Designing a minibinder against cyclic pyranopterin monophosphate synthase

The chemical problem at this site was one of mixed character. On the target, bacterial cyclic pyranopterin monophosphate synthase, a helical stretch and a nearby strand put isoleucine, proline and aromatic side chains right beside acidic groups, a lysine and exposed backbone. A binder had to cover the greasy parts while leaving the polar ones with partners, either its own atoms or water.

The target sequence was: MSQFSHLTEKGELHMVDVSEKLDTERVAIAKAEVIFPEEIYPQIISQDIPKGDFLACAKVAGILAAKKTPELIPLCHPLPITKIDIEFKFIPEKFAIEVTGKVKTVAKTGVEMEALIATSIAALTIYDMCKSLHKGIKITDIRLIYKSGGKSGELILEEKV

The starting design, a minibinder of 92 residues, was: MRFKYTARGANRARLDRAIARLRRLARRYDLDPRTLRVLVGAARVDAKRAAREPSKARTLIVDFVRDEDGRLVTPDIRFRVGDADDAEDDDD

Predicted complex (target, then binder):
């Protein structure tokens, strides 16, 4: 039983062989938060940003990034992504935008990394579009909240919003 | 309960009335003070944008909702572009 499937018997990194696995529907959902200094948050929630529609830009960036995941994460298999959804929610009591990335595939392995990458790059794009307003913008709490499919079945780490 | 404030064509008195309505709703729904400050600030940002560029004026919409346990759900806050035709900024 391989406890460390990304390692050889000598502890060297290797890509897991999935050739005998069956294609199944697989879903993953990740979240992140972009936290703003209070003094600029009214401009953020009003979307009064000099560079324009930063949420649309972030959505596109995250979608493109998810498709490039095997180029960025060394041991990930290329996967035929069938759906990518990125959503944003304002959380005014935290001066934050919550980013949610959902990725779906029919494949031999899951899309947890694709969801995390989509979410992370969308958050980074929000940062980039807004950074001229204040140096103190933070990205935090990048995490997986849900996955389904494969032998492991469904894993719920947080309530879906 | 929905709060609306349309900045297009608004004067300072309409903004002040909208802020007063927000404060009353914040008391009614026990809104987090930070969220109230954000909403007041956002209304002021929208008013300044409307004065600067009237074609970019928006309508601030805030939906105050309680869950099945009676607790306030984080308000849904949106800005819409376009004419808010029939509706005045409402009401308490």
């Amino acid at each position: 039983m391989s406890q460390f499937s990304h390692l050889t018997e000598k502890g060297e990194l290797h890509m897991v062989d999935v050739s005998e696995k069956l294609d199944t529907e697989r879903v993953a959902i990740a979240k992140a938060e972009v936290i703003f200094p209070e003094e600029i948050y009214p401009q953020i929630i009003s979307q009064d940003i000099p560079k324009g529609d930063f949420l649309a830009c972030a959505k596109v960036a995250g979608i493109l990034a998810a498709k490039k995941t095997p180029e960025l994460i060394p041991l990930c298999h290329p996967l035929p992504i069938t759906k990518i959804d990125i959503e944003f929610k304002f959380i005014p009591e935290k001066f934050a935008i919550e980013v949610t990335g959902k990725v779906k595939t029919v494949a031999k392995t899951g899309v947890e990394m694709e969801a995390l990458i989509a979410t992370s790059i969308a958050a980074l794009t929000i940062y980039d579009m807004c950074k001229s307003l204040h140096k103190g913008i933070k990205i935090t709490d990048i995490r997986l909240i849900y996955k389904s499919g494969g032998k492991s079945g469904e894993l719920i780490l947080e309530e879906k919003v | 309960m929905r709060f609306k404030y349309t900045a297009r064509g608004a004067n300072r008195a309409r903004l002040d009335r909208a802020i007063a309505r927000l404060r009353r709703l914040a008391r009614r729904y026990d809104l987090d003070p930070r969220t109230l400050r954000v909403l007041v600030g956002a209304a002021r940002v929208d008013a300044k944008r409307a004065a600067r560029e009237p074609s970019k004026a928006r309508t601030l919409i805030v939906d105050f909702v309680r869950d099945e346990d009676g607790r306030l759900v984080t308000p849904d806050i949106r800005f819409r572009v376009g004419d808010a035709d029939d509706a005045e900024d409402d009401d308490d």

This design met the target mainly with its second helix and third strand. Each mutant was compared with the parent sequence, meaning the best design up to that point. All structures and outcomes here were predicted by computation, and none was checked by experiment.

1. Changing Phe79 to Leu, in the binder's third strand, gave a mutant that scored above the starting design. The phenylalanine had rested on the target's Ile45 and Ser46, whereas the leucine lay against Ser46 and Gln47. In the binder's helix, Ala42 now reached the target's Ile45 and Asp46 hydrogen bonded to its Ser46, while farther away the binder's Thr74 met the target's Lys89. Removing the broad ring may have let the binder settle closer. Leu79 was carried forward in the parent sequence.

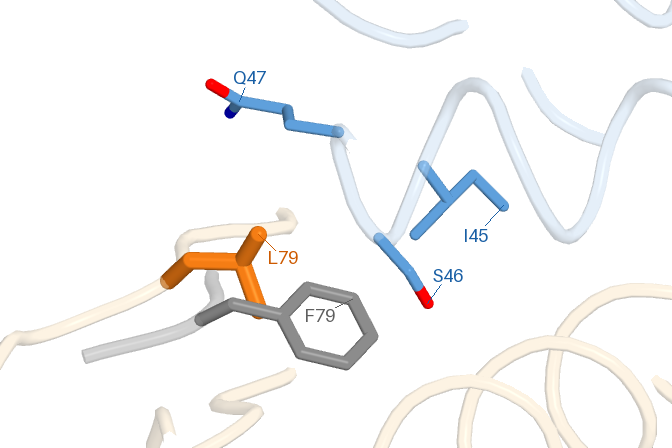
Phe79 to Leu beside the target's Ile45, Ser46 and Gln47, with the old side chain in gray, the new one in orange and target residues in blue. These views use one predicted model apiece and draw its polar contacts as dashes; the text follows the consensus of the predictions, so the two can differ.

2. With Ile77 to Leu, in the same strand, the mutant scored far below the parent sequence. The isoleucine had spanned three nonpolar target residues, Ile45, Phe90 and Pro92. Leucine kept the first two but missed the proline, and the binder's Thr74 lost its contacts with the target's Lys89, Ile91 and Glu93. These side chains are isomers, so shape was the likely issue: isoleucine branches next to the backbone, which suits a strand and puts its bulk in a different place.

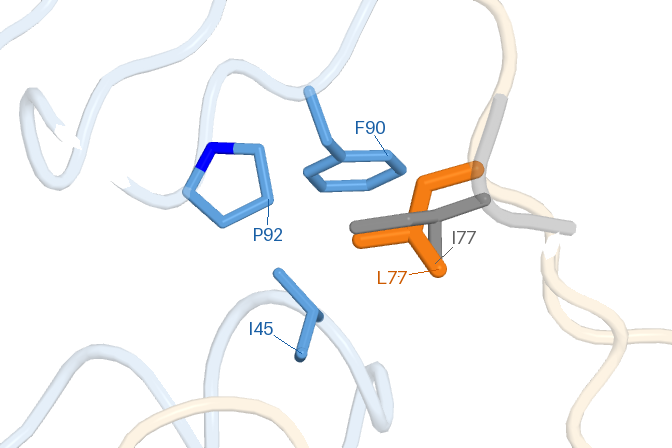
Ile77 to Leu, shown with the target's Ile45, Phe90 and Pro92.

3. Arg37 to Tyr, in the binder's second helix, scored below the parent sequence. The arginine had formed a salt bridge with the target's Glu38, and the tyrosine gave that up to lie against the target's Phe95. The binder's Thr74 picked up the target's Pro92, but its Thr35, Arg49 and Arg52 each lost a polar link. An aromatic contact was apparently a poor exchange for a charge pair here.

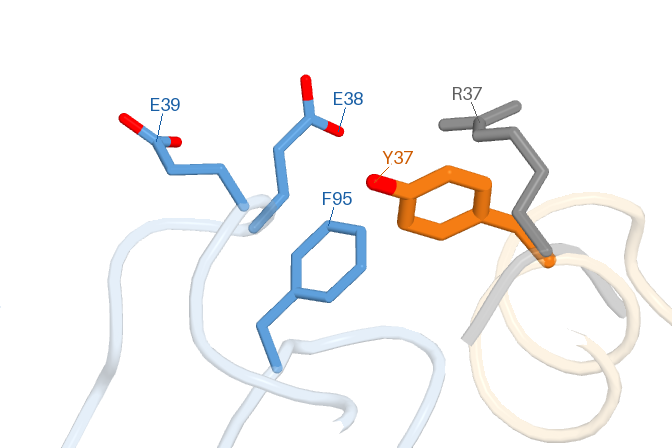
Arg37 to Tyr, shown with the target's Glu38, Glu39 and Phe95.

4. The mutation Val45 to Ser, farther along that helix, also scored below the parent sequence. The binder's valine had nestled among the target's Pro42, Gln43, Ser46 and Asp48, while serine offered only a hydrogen bond to Ser46. The binder's Arg58 found the backbone of that same residue, but its Asp32, Thr35 and Ala42 each lost a contact. Even among polar neighbors, the position seemed to need nonpolar bulk more than a hydroxyl.

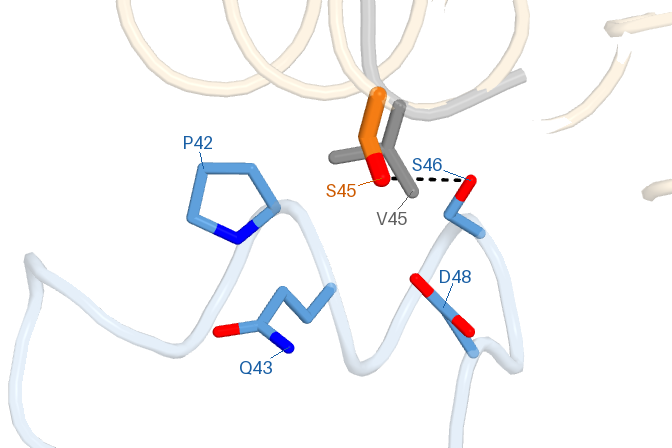
Val45 to Ser, shown with the target's Pro42, Gln43, Ser46 and Asp48.

5. Turning Arg49 to Phe, one helical turn on, left the mutant about level with the parent sequence. The arginine had hydrogen bonded to the backbone of the target's Ser46 and Gln47 and leaned on its Asp48. The phenylalanine only grazed Asp48. However, the binder's Arg58 took up a bond to the Ser46 backbone, which may have offset the loss. The parent sequence kept Arg49.

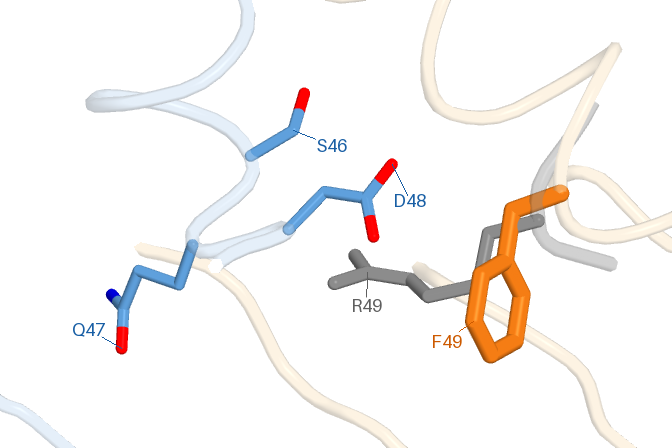
Arg49 to Phe, shown with the target's Ser46, Gln47 and Asp48.

6. Ala42 to Phe, in the middle of the binder's second helix, scored far below the parent sequence. The alanine had sat against the target's Ile45, its backbone hydrogen bonded to the target's Ser46. The mutant could not be placed on the target reliably, so its contacts were unknown. Where backbone comes this close to the target, there was probably room for a methyl group but not for a ring.

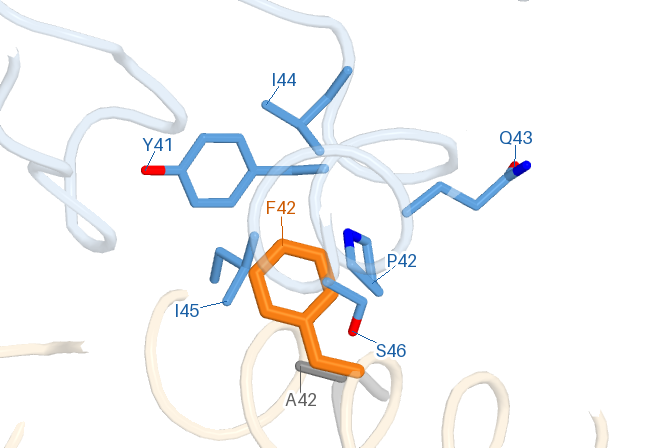
Ala42 to Phe, laid onto the parent sequence's pose, with the target's Tyr41 through Ser46.

7. Arg49 to His scored about the same as the parent sequence. In place of the arginine's bonds to target backbone, the histidine lay against the target's Asp48 and hydrogen bonded to it. The binder lost the link from its Thr35 to the target's Glu93 and the salt bridge from its Arg52 to Asp48, while its Arg58 again reached the target's Ser46 backbone. This end of the helix appeared able to trade one polar contact for another. The mutation was not kept.

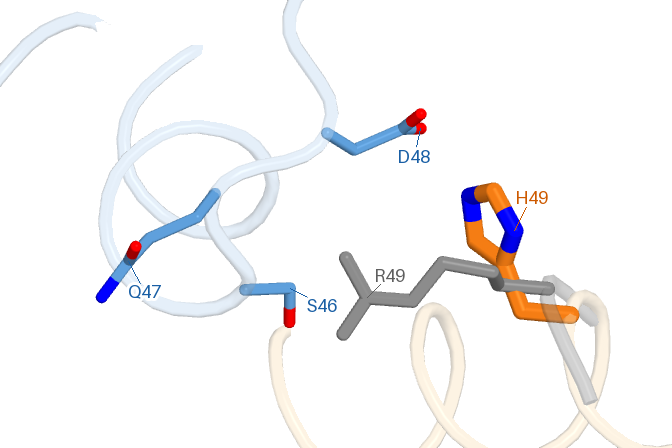
Arg49 to His, shown with the target's Ser46, Gln47 and Asp48.

8. Shortening Leu79 to Val, in the third strand, produced a near tie with the parent sequence. The contacts shifted from the target's Ser46 and Gln47 to its Ile45 and Ser46. The binder's Arg58 bonded to the backbone of Ser46 and Gln47, and its Arg49 let go of Ser46. Valine touched the same residues as the original phenylalanine, suggesting that modest size mattered more here than the choice of neighbors. Leu79 stayed.

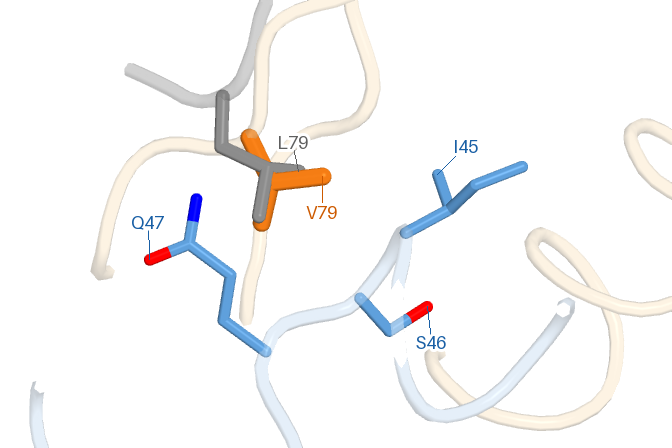
Leu79 to Val, shown with the target's Ile45, Ser46 and Gln47.

9. Thr74 to Asp, also in the third strand, scored below the parent sequence. The threonine had touched the target's Lys89 and Ile91 and hydrogen bonded to its Glu93. Aspartate replaced all of this with a salt bridge to Lys89, and the binder's Arg49 lost its bond to the target's Ser46 backbone. A carboxylate cannot normally donate a hydrogen bond and would repel a nearby glutamate, which may explain why the new charge pair did not pay.

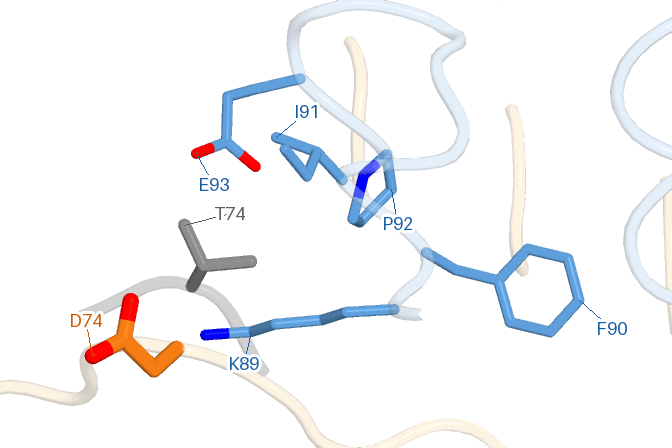
Thr74 to Asp, shown with the target's Lys89 through Glu93.

10. With Arg34 to Val, near the start of the second helix, the mutant scored far below the parent sequence. Both side chains lay against the target's Glu93 and Phe95, but only arginine hydrogen bonded to the Glu93 backbone. The binder's Asp32 and Thr35 also lost their links to Glu93, and its Pro75 left the target's Pro92. The arginine's long reach and polar tip seemed to secure this whole corner of the interface.

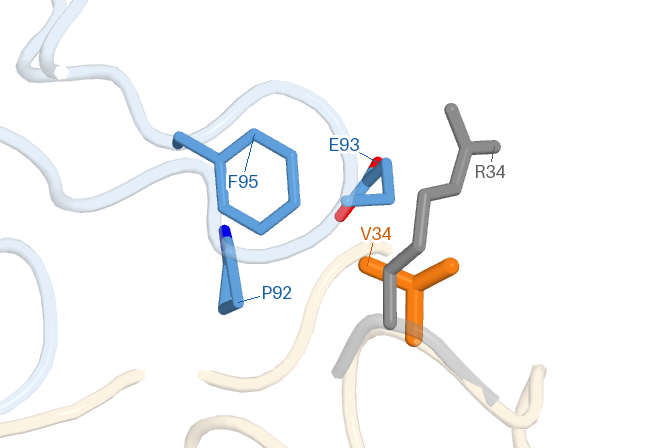
Arg34 to Val, shown with the target's Pro92, Glu93 and Phe95.

11. Arg34 to Phe likewise scored far below the parent sequence. No dependable model of the complex emerged, so there were no new contacts to compare with the arginine's hold on the target's Glu93 and Phe95. Since a small and a large nonpolar residue both fared badly, bulk alone seemed insufficient. Neither could supply the positive charge or the side-chain hydrogen bond.

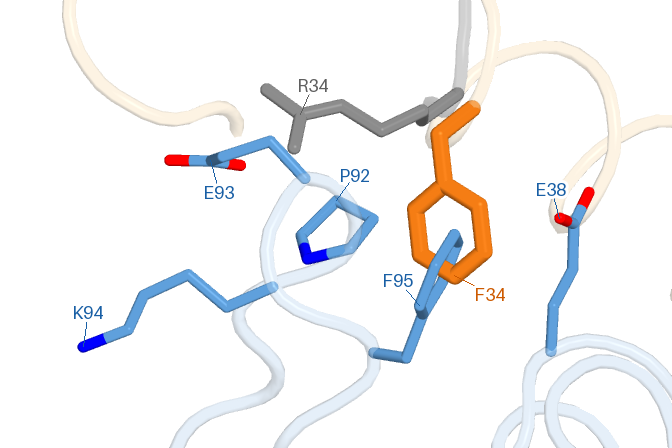
Arg34 to Phe, laid onto the parent sequence's pose, with the target's Glu38 and Pro92 through Phe95.

12. The mutation Pro75 to Ile, in the third strand, scored above the parent sequence. Isoleucine kept the proline's contact with the target's Pro92 and added a backbone hydrogen bond to the target's Lys89. That lysine also gained a hydrogen bond from the binder's Thr74, which had previously just rested on it, and a salt bridge with the binder's Asp76. Elsewhere, the binder's Arg58 replaced its Arg49 on the target's Ser46 backbone, and its Arg52 lost the salt bridge to the target's Asp48. Proline lacks an amide hydrogen and restricts the backbone, so replacing it plausibly let the strand line up better with the target. Ile75 joined Leu79 in the parent sequence.

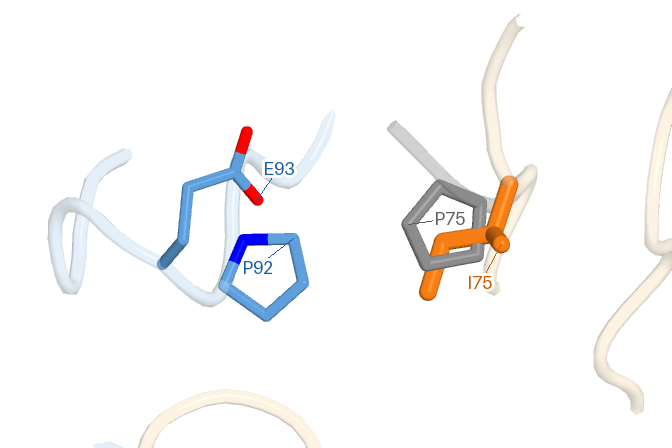
Pro75 to Ile, shown with the target's Pro92 and Glu93.

13. Leu60 to Met, in the binder's second strand, scored on a par with the new parent sequence. Each side chain only brushed the target's Ile45, and the sole gain was a contact between the binder's Ala42 and the target's Pro42. A conservative swap at the fringe of the interface seemed to matter little, and Leu60 remained.

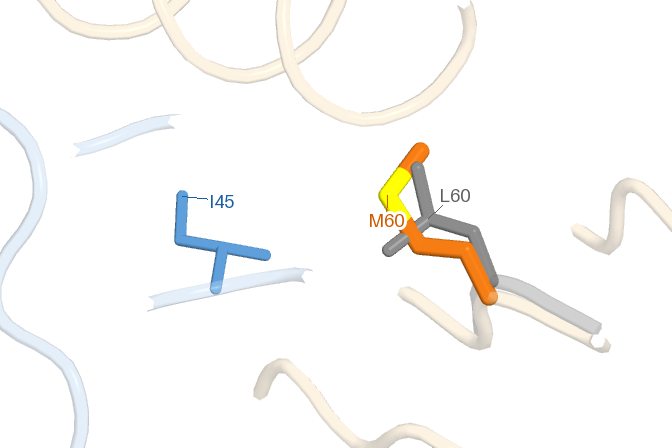
Leu60 to Met, shown with the target's Ile45.

14. Changing Thr35 to Val, in the second helix, gave a mutant that scored below the parent sequence. The threonine had touched the target's Pro92 and hydrogen bonded to its Glu93 backbone. Valine touched both residues but made no such bond. The binder's Asp32 and Arg34 each lost a link to Glu93, and its Val38 came off the target's Ile45. Because valine is nearly threonine's shape, with a methyl in place of the hydroxyl, the missing hydroxyl was the likely cause.

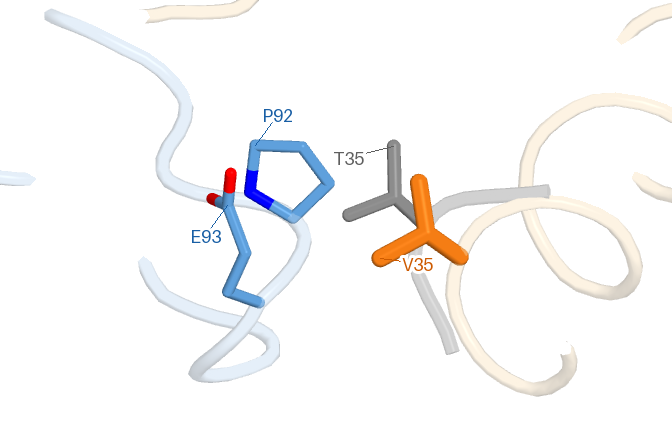
Thr35 to Val, shown with the target's Pro92 and Glu93.

15. Arg49 to Lys, in the same helix, scored roughly even with the parent sequence. By now the arginine lay along the target's Asp48 and formed a salt bridge with it, and lysine did the same. Given the earlier ties with phenylalanine and histidine, even the charge may have been dispensable. Arg49 was retained.

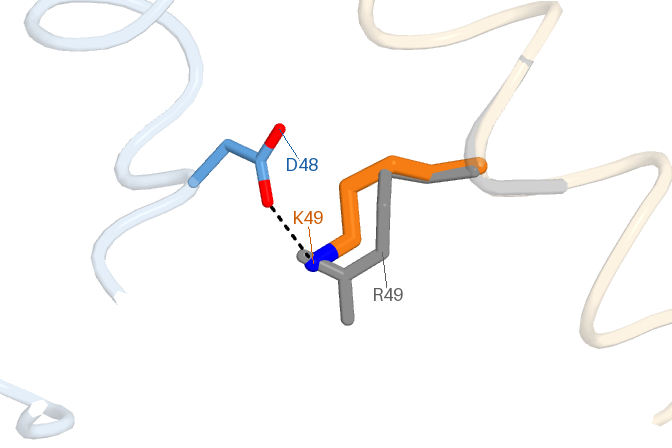
Arg49 to Lys, shown with the target's Asp48.

16. Arg58 to Asn, in the second strand, scored far below the parent sequence. The arginine had hydrogen bonded to the target's Ser46 backbone, whereas asparagine made no lasting contact with the target. The binder's Val38 lost the target's Pro42, although its Arg52 regained the salt bridge to the target's Asp48. Asparagine can donate hydrogen bonds too, but it was probably too short to cross the gap.

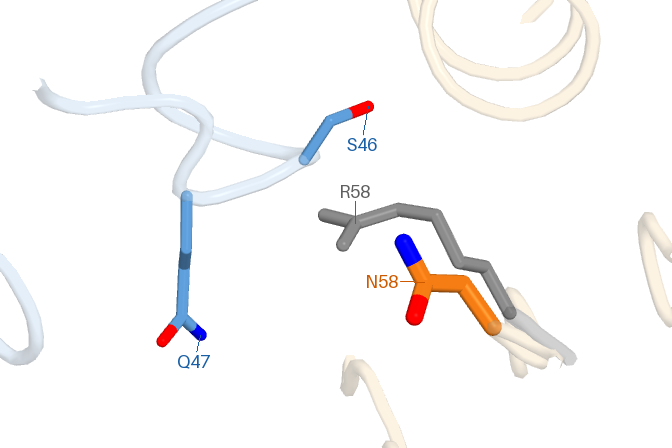
Arg58 to Asn, shown with the target's Ser46 and Gln47.

17. With Ile77 to Glu, in the third strand, the mutant scored far below the parent sequence. Of the isoleucine's target partners, Ile45, Phe90 and Pro92, glutamate kept only Phe90, while its backbone bonded to the target's Gln47. The binder's Val38 lost the target's Pro42 and Pro92, and its Arg58 lost the target's Ser46, though its Arg52 paired with the target's Asp48. Burying a charge on a greasy patch is costly, and the binder appeared to shift in response. Taken with the leucine mutant, this suggested that both shape and nonpolar character mattered.

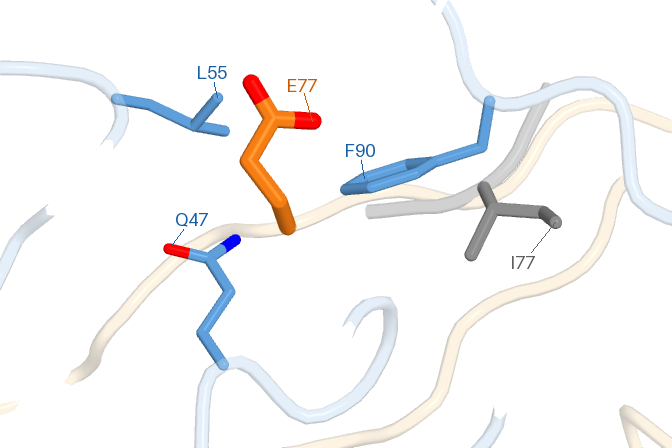
Ile77 to Glu, with the old binder laid onto the new pose and the target's Gln47, Leu55 and Phe90 drawn.

The best design overall carried two mutations, Phe79 to Leu and Pro75 to Ile. It scored far above the starting design, and its interface was predicted with confidence.

Its sequence was: MRFKYTARGANRARLDRAIARLRRLARRYDLDPRTLRVLVGAARVDAKRAAREPSKARTLIVDFVRDEDGRLVTIDIRLRVGDADDAEDDDD

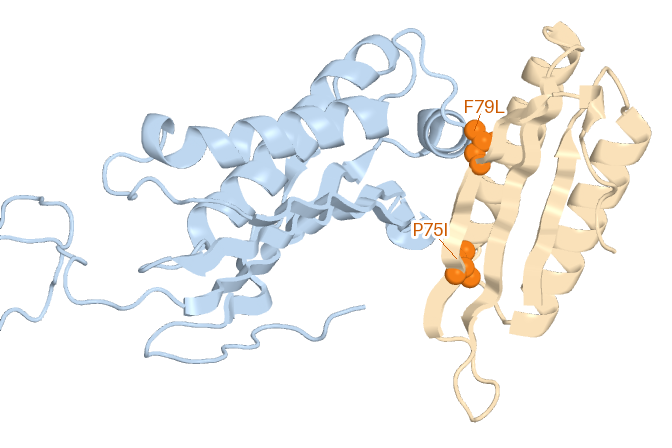
The final complex, with the target in pale blue, the binder in pale orange and the side chains that differ from the start as orange spheres.

What did this target want from a binder? At the center, the predictions favored closely fitted nonpolar residues: the binder's Ile77 across the target's Ile45, Phe90 and Pro92, a small Ala42 against the target's Ile45, and Val45 beside the target's Pro42. The binder's Val38 shared this patch but was never varied. Along the third strand, they favored leucine or valine at binder position 79, and isoleucine over proline at 75, where the binder's backbone and its Thr74 and Asp76 all engaged the target's Lys89.

Around that center, the predictions favored hydrogen bond donors able to reach target backbone, with the binder's Arg34 and Thr35 on Glu93 and its Arg58 on Ser46, along with a salt bridge from its Arg37 to the target's Glu38. Binder positions 49 and 60 tolerated the changes tried. The predictions argued against stripping those polar anchors, crowding binder position 42, shrinking 45 to a serine, putting an acid at 74 or 77, or treating leucine as a substitute for Ile77.